Reading a nanobody interface through its mutations

The starting design is a nanobody that the modelling cannot place reliably on its target, an importin N-terminal domain-containing protein from the sponge Amphimedon queenslandica. Every complex here is computed, as is every verdict on binding; nothing is measured.

Target sequence: MSVPWQPEPSALHQIVQLLKESQHSNNETQRTVHERLQTLNQFPDFNSYLAYVMVHLKSEDEPTRSVAGLILKNNVREYYLSFPDQVKSYVKEQCLSAIGDASALIRA

Starting nanobody: QVQLVESGGGLVQAGGSLTLSCVASGRTSSLLAMGWFRQAPGKEREFVAAIWWFSDSTNYADSVKGRFTISRDDAKNTVYLQMNSLKPEETAVYYCAASRSLRGGRSAEGYAYWGQGTQVTVSS

In silico complex, binder last:
Amino acid sequence: MSVPWQPEPSALHQIVQLLKESQHSNNETQRTVHERLQTLNQFPDFNSYLAYVMVHLKSEDEPTRSVAGLILKNNVREYYLSFPDQVKSYVKEQCLSAIGDASALIRA
Amino acid sequence: QVQLVESGGGLVQAGGSLTLSCVASGRTSSLLAMGWFRQAPGKEREFVAAIWWFSDSTNYADSVKGRFTISRDDAKNTVYLQMNSLKPEETAVYYCAASRSLRGGRSAEGYAYWGQGTQVTVSS
Repeated sequence: MSVPWQPEPSALHQIVQLLKESQHSNNETQRTVHERLQTLNQFPDFNSYLAYVMVHLKSEDEPTRSVAGLILKNNVREYYLSFPDQVKSYVKEQCLSAIGDASALIRA
Repeated sequence: QVQLVESGGGLVQAGGSLTLSCVASGRTSSLLAMGWFRQAPGKEREFVAAIWWFSDSTNYADSVKGRFTISRDDAKNTVYLQMNSLKPEETAVYYCAASRSLRGGRSAEGYAYWGQGTQVTVSS
């Protein structure tokens, strides 16, 4: 019997910071952030964090939630079949729970 | 496969300092976190410090904040634990741990790879 997935708080904080920094126009910052996000894309549980951010971060973080959704959408399109079952289940459940918010990721 | 080798343990007087090292080898490009745990005789293994590989973020047990510093050398796949102002109750076997997932951080269950441990003894 496995414990339901929950984000590790320190990892979540760092991921949120990267997503916020991805919104800056500074070329040096953007390149570093892109490289770090590309590294994280290699790890399937990153997608569980993206789903958590998209669904559970609240109103004052809408741009950050949108960036999380866009990255998740791309990763689901490219890699969903290769996700571990726990990651697939979490991402699916979180996306379904957000249907009332009419997310572009969910409708696509 | 990842192998972790600790070094730097030993005997030190209370108030003294030690630096622990942990060298990771094998398929290390997939590591996301490394950290230190310790286990005193008759006690459960406890979290000491961790560092995320994708950022500069560090995390410390409350009991060691301000006295211990975790750092890394990416080129050598090495993590260090600088321990200052050591107390006798910090006598324990110190273990290096590594994770390929974002479940690392403070919980031992988030780490898949463990070193053999290095003994630290703090005399009063």

Numbering runs straight along each chain, without an antibody scheme. Each variant mutates the nanobody and is compared with the working design, the best so far.

1. Would the L102I variant be a stronger or a weaker candidate for binding the target? Prediction: weaker, it seems. The mutation moves a side-chain branch closer to the CDR3 backbone. Neither version has a dependable placement, so contacts cannot explain the difference. Leu102 stays.

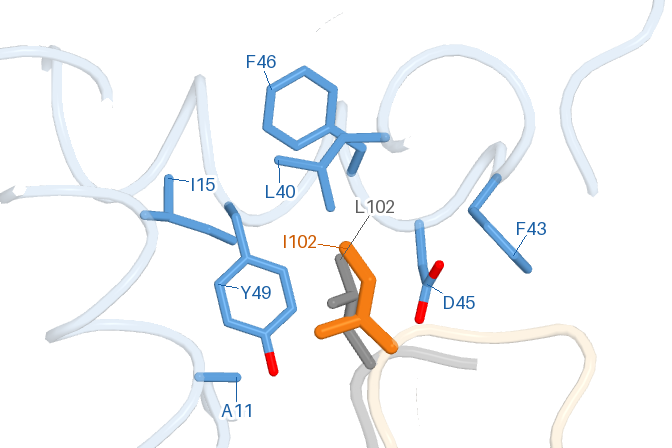
L102I near target Leu40, Phe46 and Tyr49, with the old side chain gray, the new one orange and target residues blue. Dashes in these pictures mark polar contacts in a single prediction; only those that persist from model to model count as bonds in the text.

2. With S101G, does the binder become less sticky toward the target? Prediction: no, it becomes stickier. The nanobody now settles into a defined position, with Gly101 of CDR3 just grazing target Phe43 and Asp45. Glycine offers no side chain, so it probably helps by making room or allowing a backbone turn. This becomes the working design.

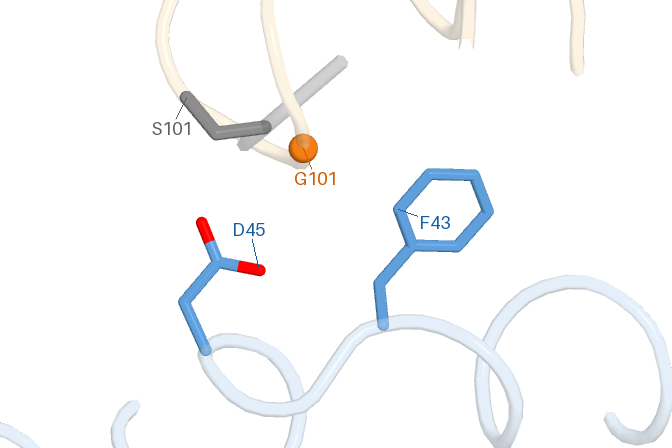
S101G beside target Phe43 and Asp45.

3. For binding, is L102I on this new background an upgrade or a downgrade? Prediction: a large downgrade. Leu102 nestles among target Ile15, Leu40, Asp45, Phe46 and Tyr49, its backbone hydrogen-bonding to Asp45 and Tyr49. With isoleucine, the complex becomes uncertain again. Branching near the backbone may fit poorly in this background, and leucine remains.

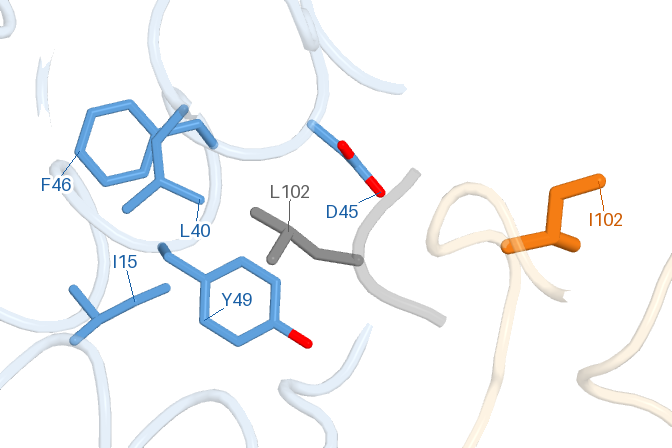
L102I laid onto the earlier design's pose, among target Ile15, Leu40, Asp45, Phe46 and Tyr49.

4. Would L32A make a stronger or a weaker candidate? Prediction: stronger. In CDR1, alanine rests against target Phe43 as leucine did. The binder's Trp52 trades a hydrogen bond to target Ser10 for contact with Gln14, its Leu102 exchanges target Ile15 for Phe43, and its Arg103 gains a hydrogen bond to the target's Gln6 backbone. Less bulk may let the loops seat better. Ala32 is kept.

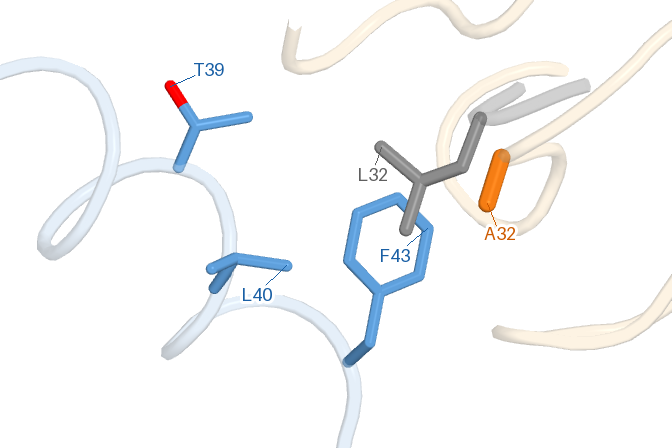
L32A near target Thr39, Leu40 and Phe43.

5. Does S30R/L31Y/L102I/G110E leave the binder less sticky? Prediction: no, stickier. In CDR1, Arg30 hydrogen-bonds to target Gln42, where serine only skimmed Phe43, and Tyr31 grazes Phe43 as leucine did. In CDR3, Ile102 preserves leucine's contacts, while Glu110 reaches target Glu8, which glycine did not. The binder's Ser57 and Gly104 backbone gain hydrogen bonds to target Gln14 and Glu8, respectively. All four mutations carry forward. None can take the credit alone, but isoleucine is evidently tolerated in this company.

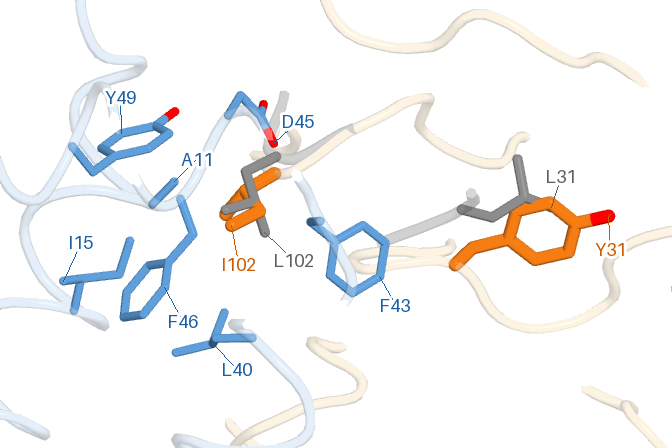
L102I and L31Y with target residues including Leu40, Phe43, Phe46 and Tyr49.

6. Is R103K an upgrade or a downgrade? Prediction: a downgrade. Arg103 of CDR3 hydrogen-bonds to the target's Gln6 backbone and lies along Glu8. Lysine makes no lasting contact, and the binder's Gly104 and Glu110 also lose Glu8. Positive charge alone seems insufficient; arginine's reach and broad hydrogen-bonding tip probably suit this target loop. Arg103 stays.

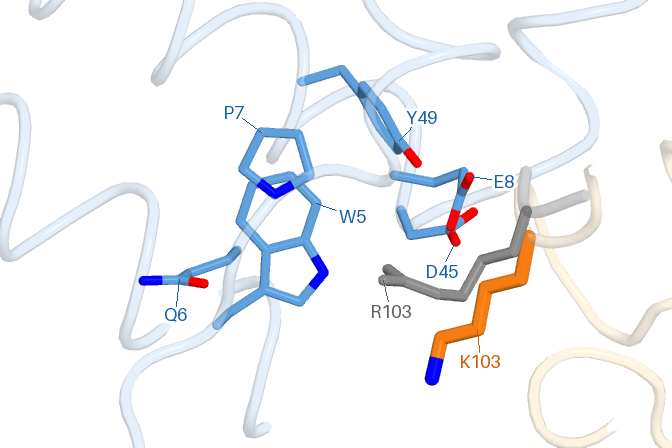
R103K beside target Trp5, Gln6, Pro7 and Glu8.

7. Would R103T be a stronger or a weaker candidate? Prediction: much weaker. The nanobody can no longer be placed with confidence. Short, neutral threonine presumably cannot replace arginine's hold on target Gln6 and Glu8, so the working design is unchanged.

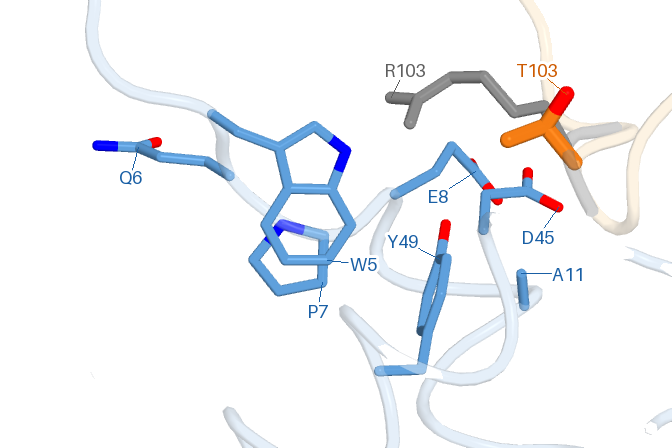
R103T near target Gln6, Pro7, Glu8 and Tyr49.

8. With I102M, does the binder become less sticky? Prediction: yes, less sticky. Methionine retains isoleucine's contacts with target Leu40, Phe43, Asp45, Phe46 and Tyr49, keeps the backbone hydrogen bonds, and even reaches Ile15. The contacts do not explain the decline, though ordering a more flexible side chain may carry a cost. Ile102 remains.

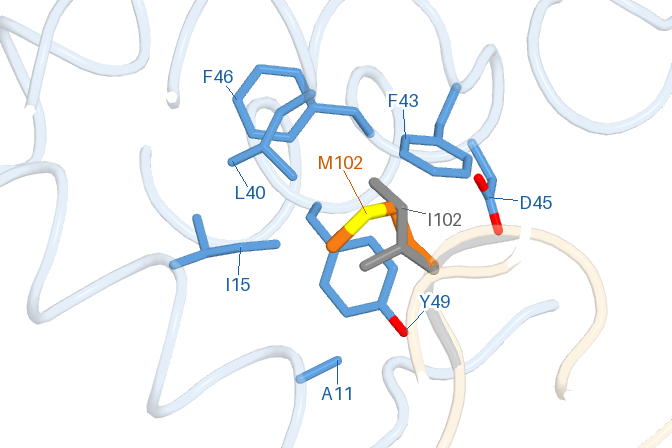
I102M among target Ile15, Leu40, Phe43, Phe46 and Tyr49.

9. Is G105R an upgrade or a downgrade for binding? Prediction: a downgrade. Gly105 of CDR3 only brushes target Glu8 and Ser10, whereas arginine forms a salt bridge with Glu8. However, the binder's Trp52 loses target Ser10 and Gln14, and its Ser57 loses the hydrogen bond to Gln14. Despite new contacts from CDR2, the shift in that loop may cost more than the charge pair earns. Gly105 stays.

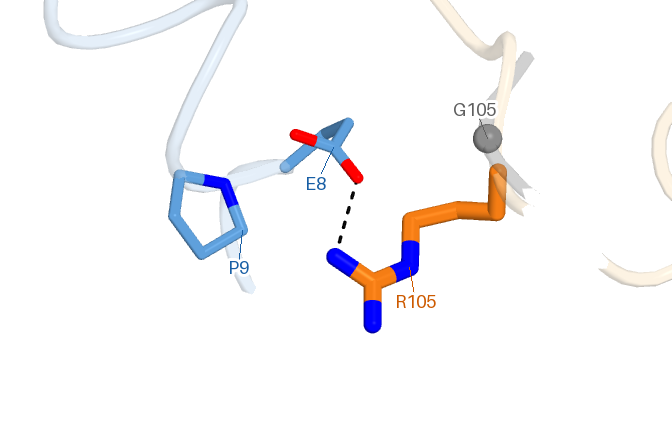
G105R by target Glu8 and Pro9, with the old binder laid onto the new pose.

10. Would F54V be stronger or weaker as a candidate? Prediction: neither; it seems about equivalent. Phe54 of CDR2 leans on target Gln14 and Leu40. Valine leans on Arg36 and Leu40 instead, and both make a backbone hydrogen bond to Arg36. A smaller hydrophobic group apparently suffices, but with no clear gain the working design keeps Phe54.

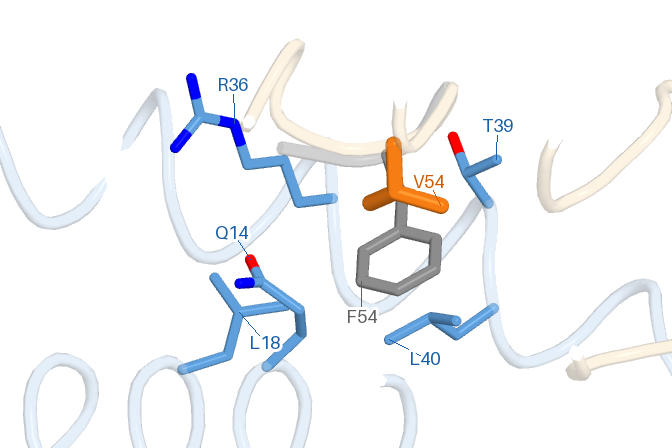
F54V with target Gln14, Leu18, Arg36, Thr39 and Leu40.

11. Does W53F make the binder less sticky? Prediction: no, stickier. Neither ring at this CDR2 position touches the target consistently. The neighbouring Trp52 gains contact with target Glu8, while the binder's Ser57 gives up its hydrogen bond to Gln14. The benefit is probably indirect, with the smaller ring letting the loop settle differently. Phe53 joins the working design.

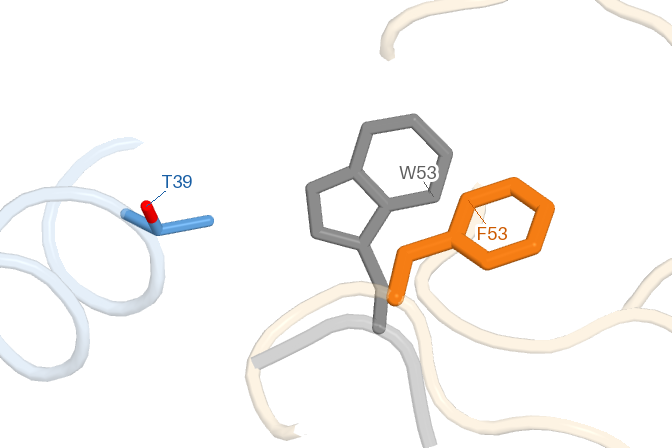
W53F near target Thr39.

12. Is G101K an upgrade or a downgrade? Prediction: a large downgrade. Glycine skims target Phe43 and Asp45; lysine skims only Asp45 and forms no salt bridge with it. The binder's Arg103 and Glu110 lose target Glu8, and its Trp52 loses Gln14. A side chain here seems to disturb contacts well beyond its own. Gly101 is retained.

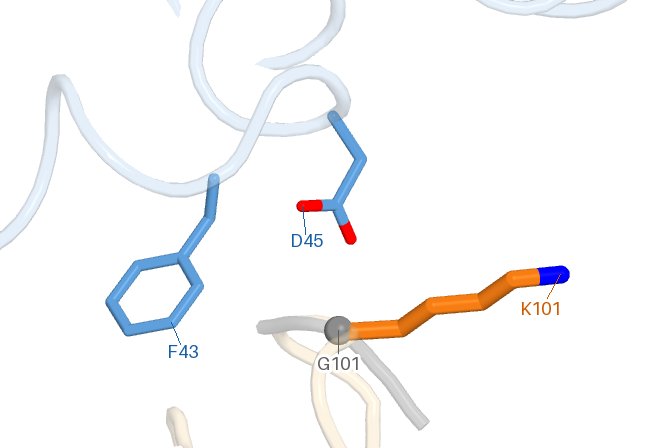
G101K next to target Phe43 and Asp45.

13. Would S55E give a stronger or a weaker candidate? Prediction: weaker. Ser55 of CDR2 hydrogen-bonds to target Gln14 and, through its backbone, to Arg36. Glutamate touches both but loses those bonds, with no salt bridge to Arg36, and the binder's Trp52 slips off Gln14. This helical surface seems to suit a short polar group, so Ser55 stays.

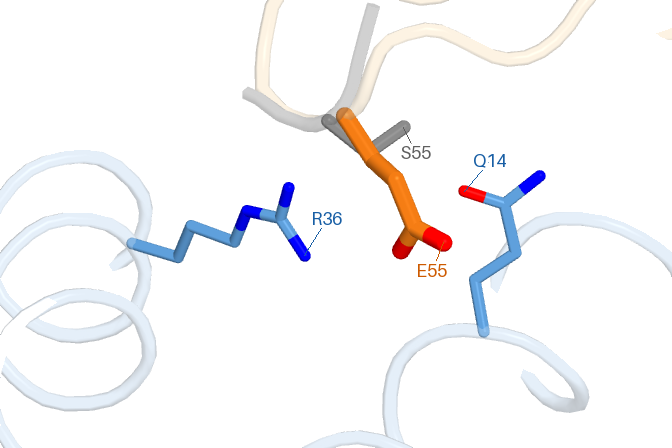
S55E with target Gln14 and Arg36.

14. With Y31L/S57G/I102L/E110Y, does the binder become less sticky? Prediction: yes. Each replacement keeps its predecessor's contacts: Leu31 grazes target Phe43, Gly57 grazes Gln14, Leu102 fills the same hydrophobic site and Tyr110 meets Glu8. Elsewhere, the binder's Arg30 and Phe54 gain contacts, but its Arg103 releases target Gln6 and Glu8, and its Trp52 leaves Glu8. Losing hold of that loop may explain the decline, though no single mutation can be blamed. None is kept.

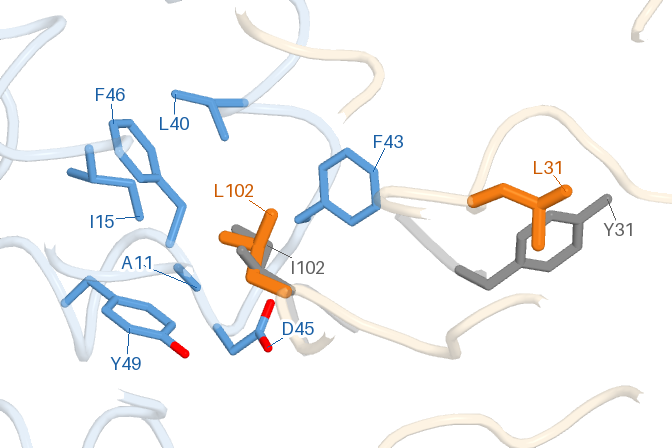
I102L and Y31L with target residues including Leu40, Phe43, Asp45 and Tyr49.

15. Is G101S an upgrade or a downgrade? Prediction: a large downgrade. Serine hydrogen-bonds to target Asp45, which glycine merely brushes. Although other contacts also appear, the binder's Trp52 loses target Ala11 and Gln14, and its Ser55 loses the hydrogen bond to Gln14. Like lysine, even this small side chain seems to unseat CDR2. Gly101 stays.

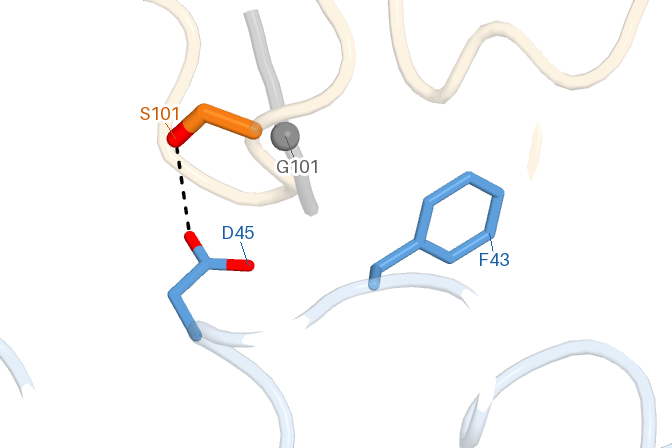
G101S alongside target Phe43 and Asp45.

16. Would R30T be a stronger or a weaker candidate? Prediction: neither; it seems much the same. In the current working design, Arg30 no longer shows its hydrogen bond to target Gln42 and only grazes Phe43, as threonine does. This CDR1 position appears peripheral, and Arg30 is left in place.

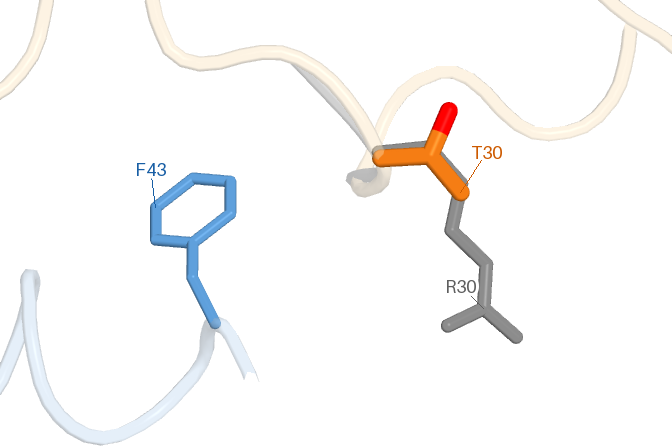
R30T near target Phe43.

17. Does S29G/Y31W/S57A/R103Y leave the binder less sticky? Prediction: yes, far less, with no dependable placement remaining. Beforehand, the binder's Ser29 and Tyr31 only skim target Phe43, and its Ser57 skims Gln14, whereas its Arg103 holds target Gln6 and Glu8. Given the lysine and threonine results, losing arginine is the likeliest cause, but this variant does not isolate it. The mutations are dropped.

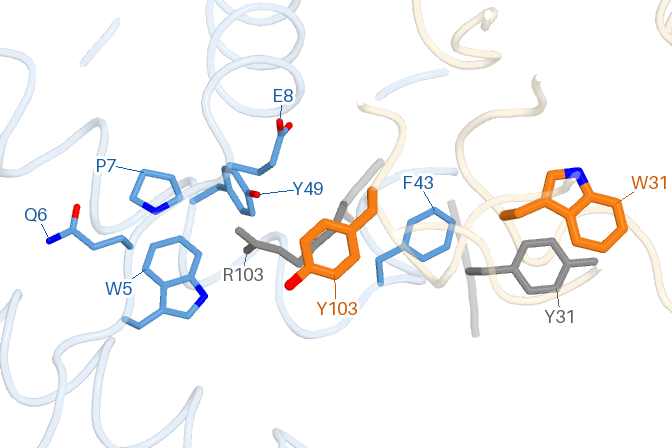
R103Y and Y31W with target residues including Gln6, Glu8, Phe43 and Tyr49.

The best design overall is variant 11, carrying S30R/L31Y/L32A/W53F/S101G/L102I/G110E. It is predicted to bind far better than the start, and its interface is modelled with confidence.

Final nanobody: QVQLVESGGGLVQAGGSLTLSCVASGRTSRYAAMGWFRQAPGKEREFVAAIWFFSDSTNYADSVKGRFTISRDDAKNTVYLQMNSLKPEETAVYYCAASRGIRGGRSAEEYAYWGQGTQVTVSS

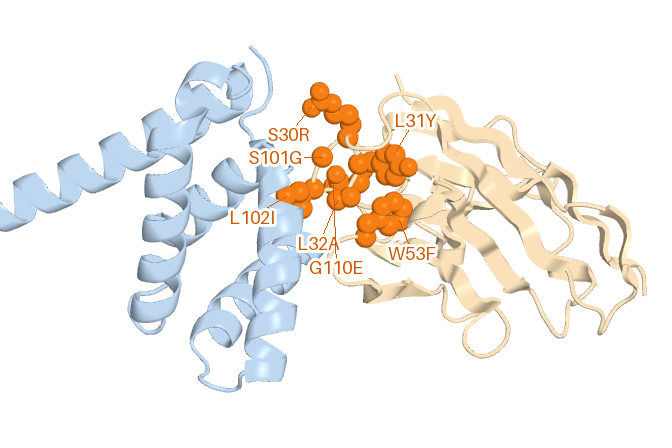
The whole final complex, target pale blue and binder pale orange, with side chains that differ from the start as orange spheres.

What does this target want from a binder? The predictions favor a branched hydrophobic residue at binder position 102, set among target Leu40, Phe43, Phe46 and Tyr49, with backbone hydrogen bonds to Asp45 and Tyr49. Isoleucine serves in the best design, though its merit against leucine depends on the background. Beside it they favor glycine at 101 and arginine at 103, which holds the target loop at Gln6 and Glu8, with Glu110 also touching Glu8.

In CDR2, the favored arrangement lays Trp52 across target Glu8, Ala11 and Gln14, puts a hydrophobic residue at 54 against target Leu40, and uses Ser55 to hydrogen-bond to target Gln14 and Arg36. Smaller side chains are preferred at binder positions 32, where alanine meets target Phe43, and 53, where phenylalanine seems to help indirectly. Position 30 accepts arginine or threonine.

The predictions argue against adding a side chain at 101, replacing Arg103, or using methionine at 102, arginine at 105 or glutamate at 55. In these models, a new salt bridge or hydrogen bond can be a poor trade when established contacts are lost along the way.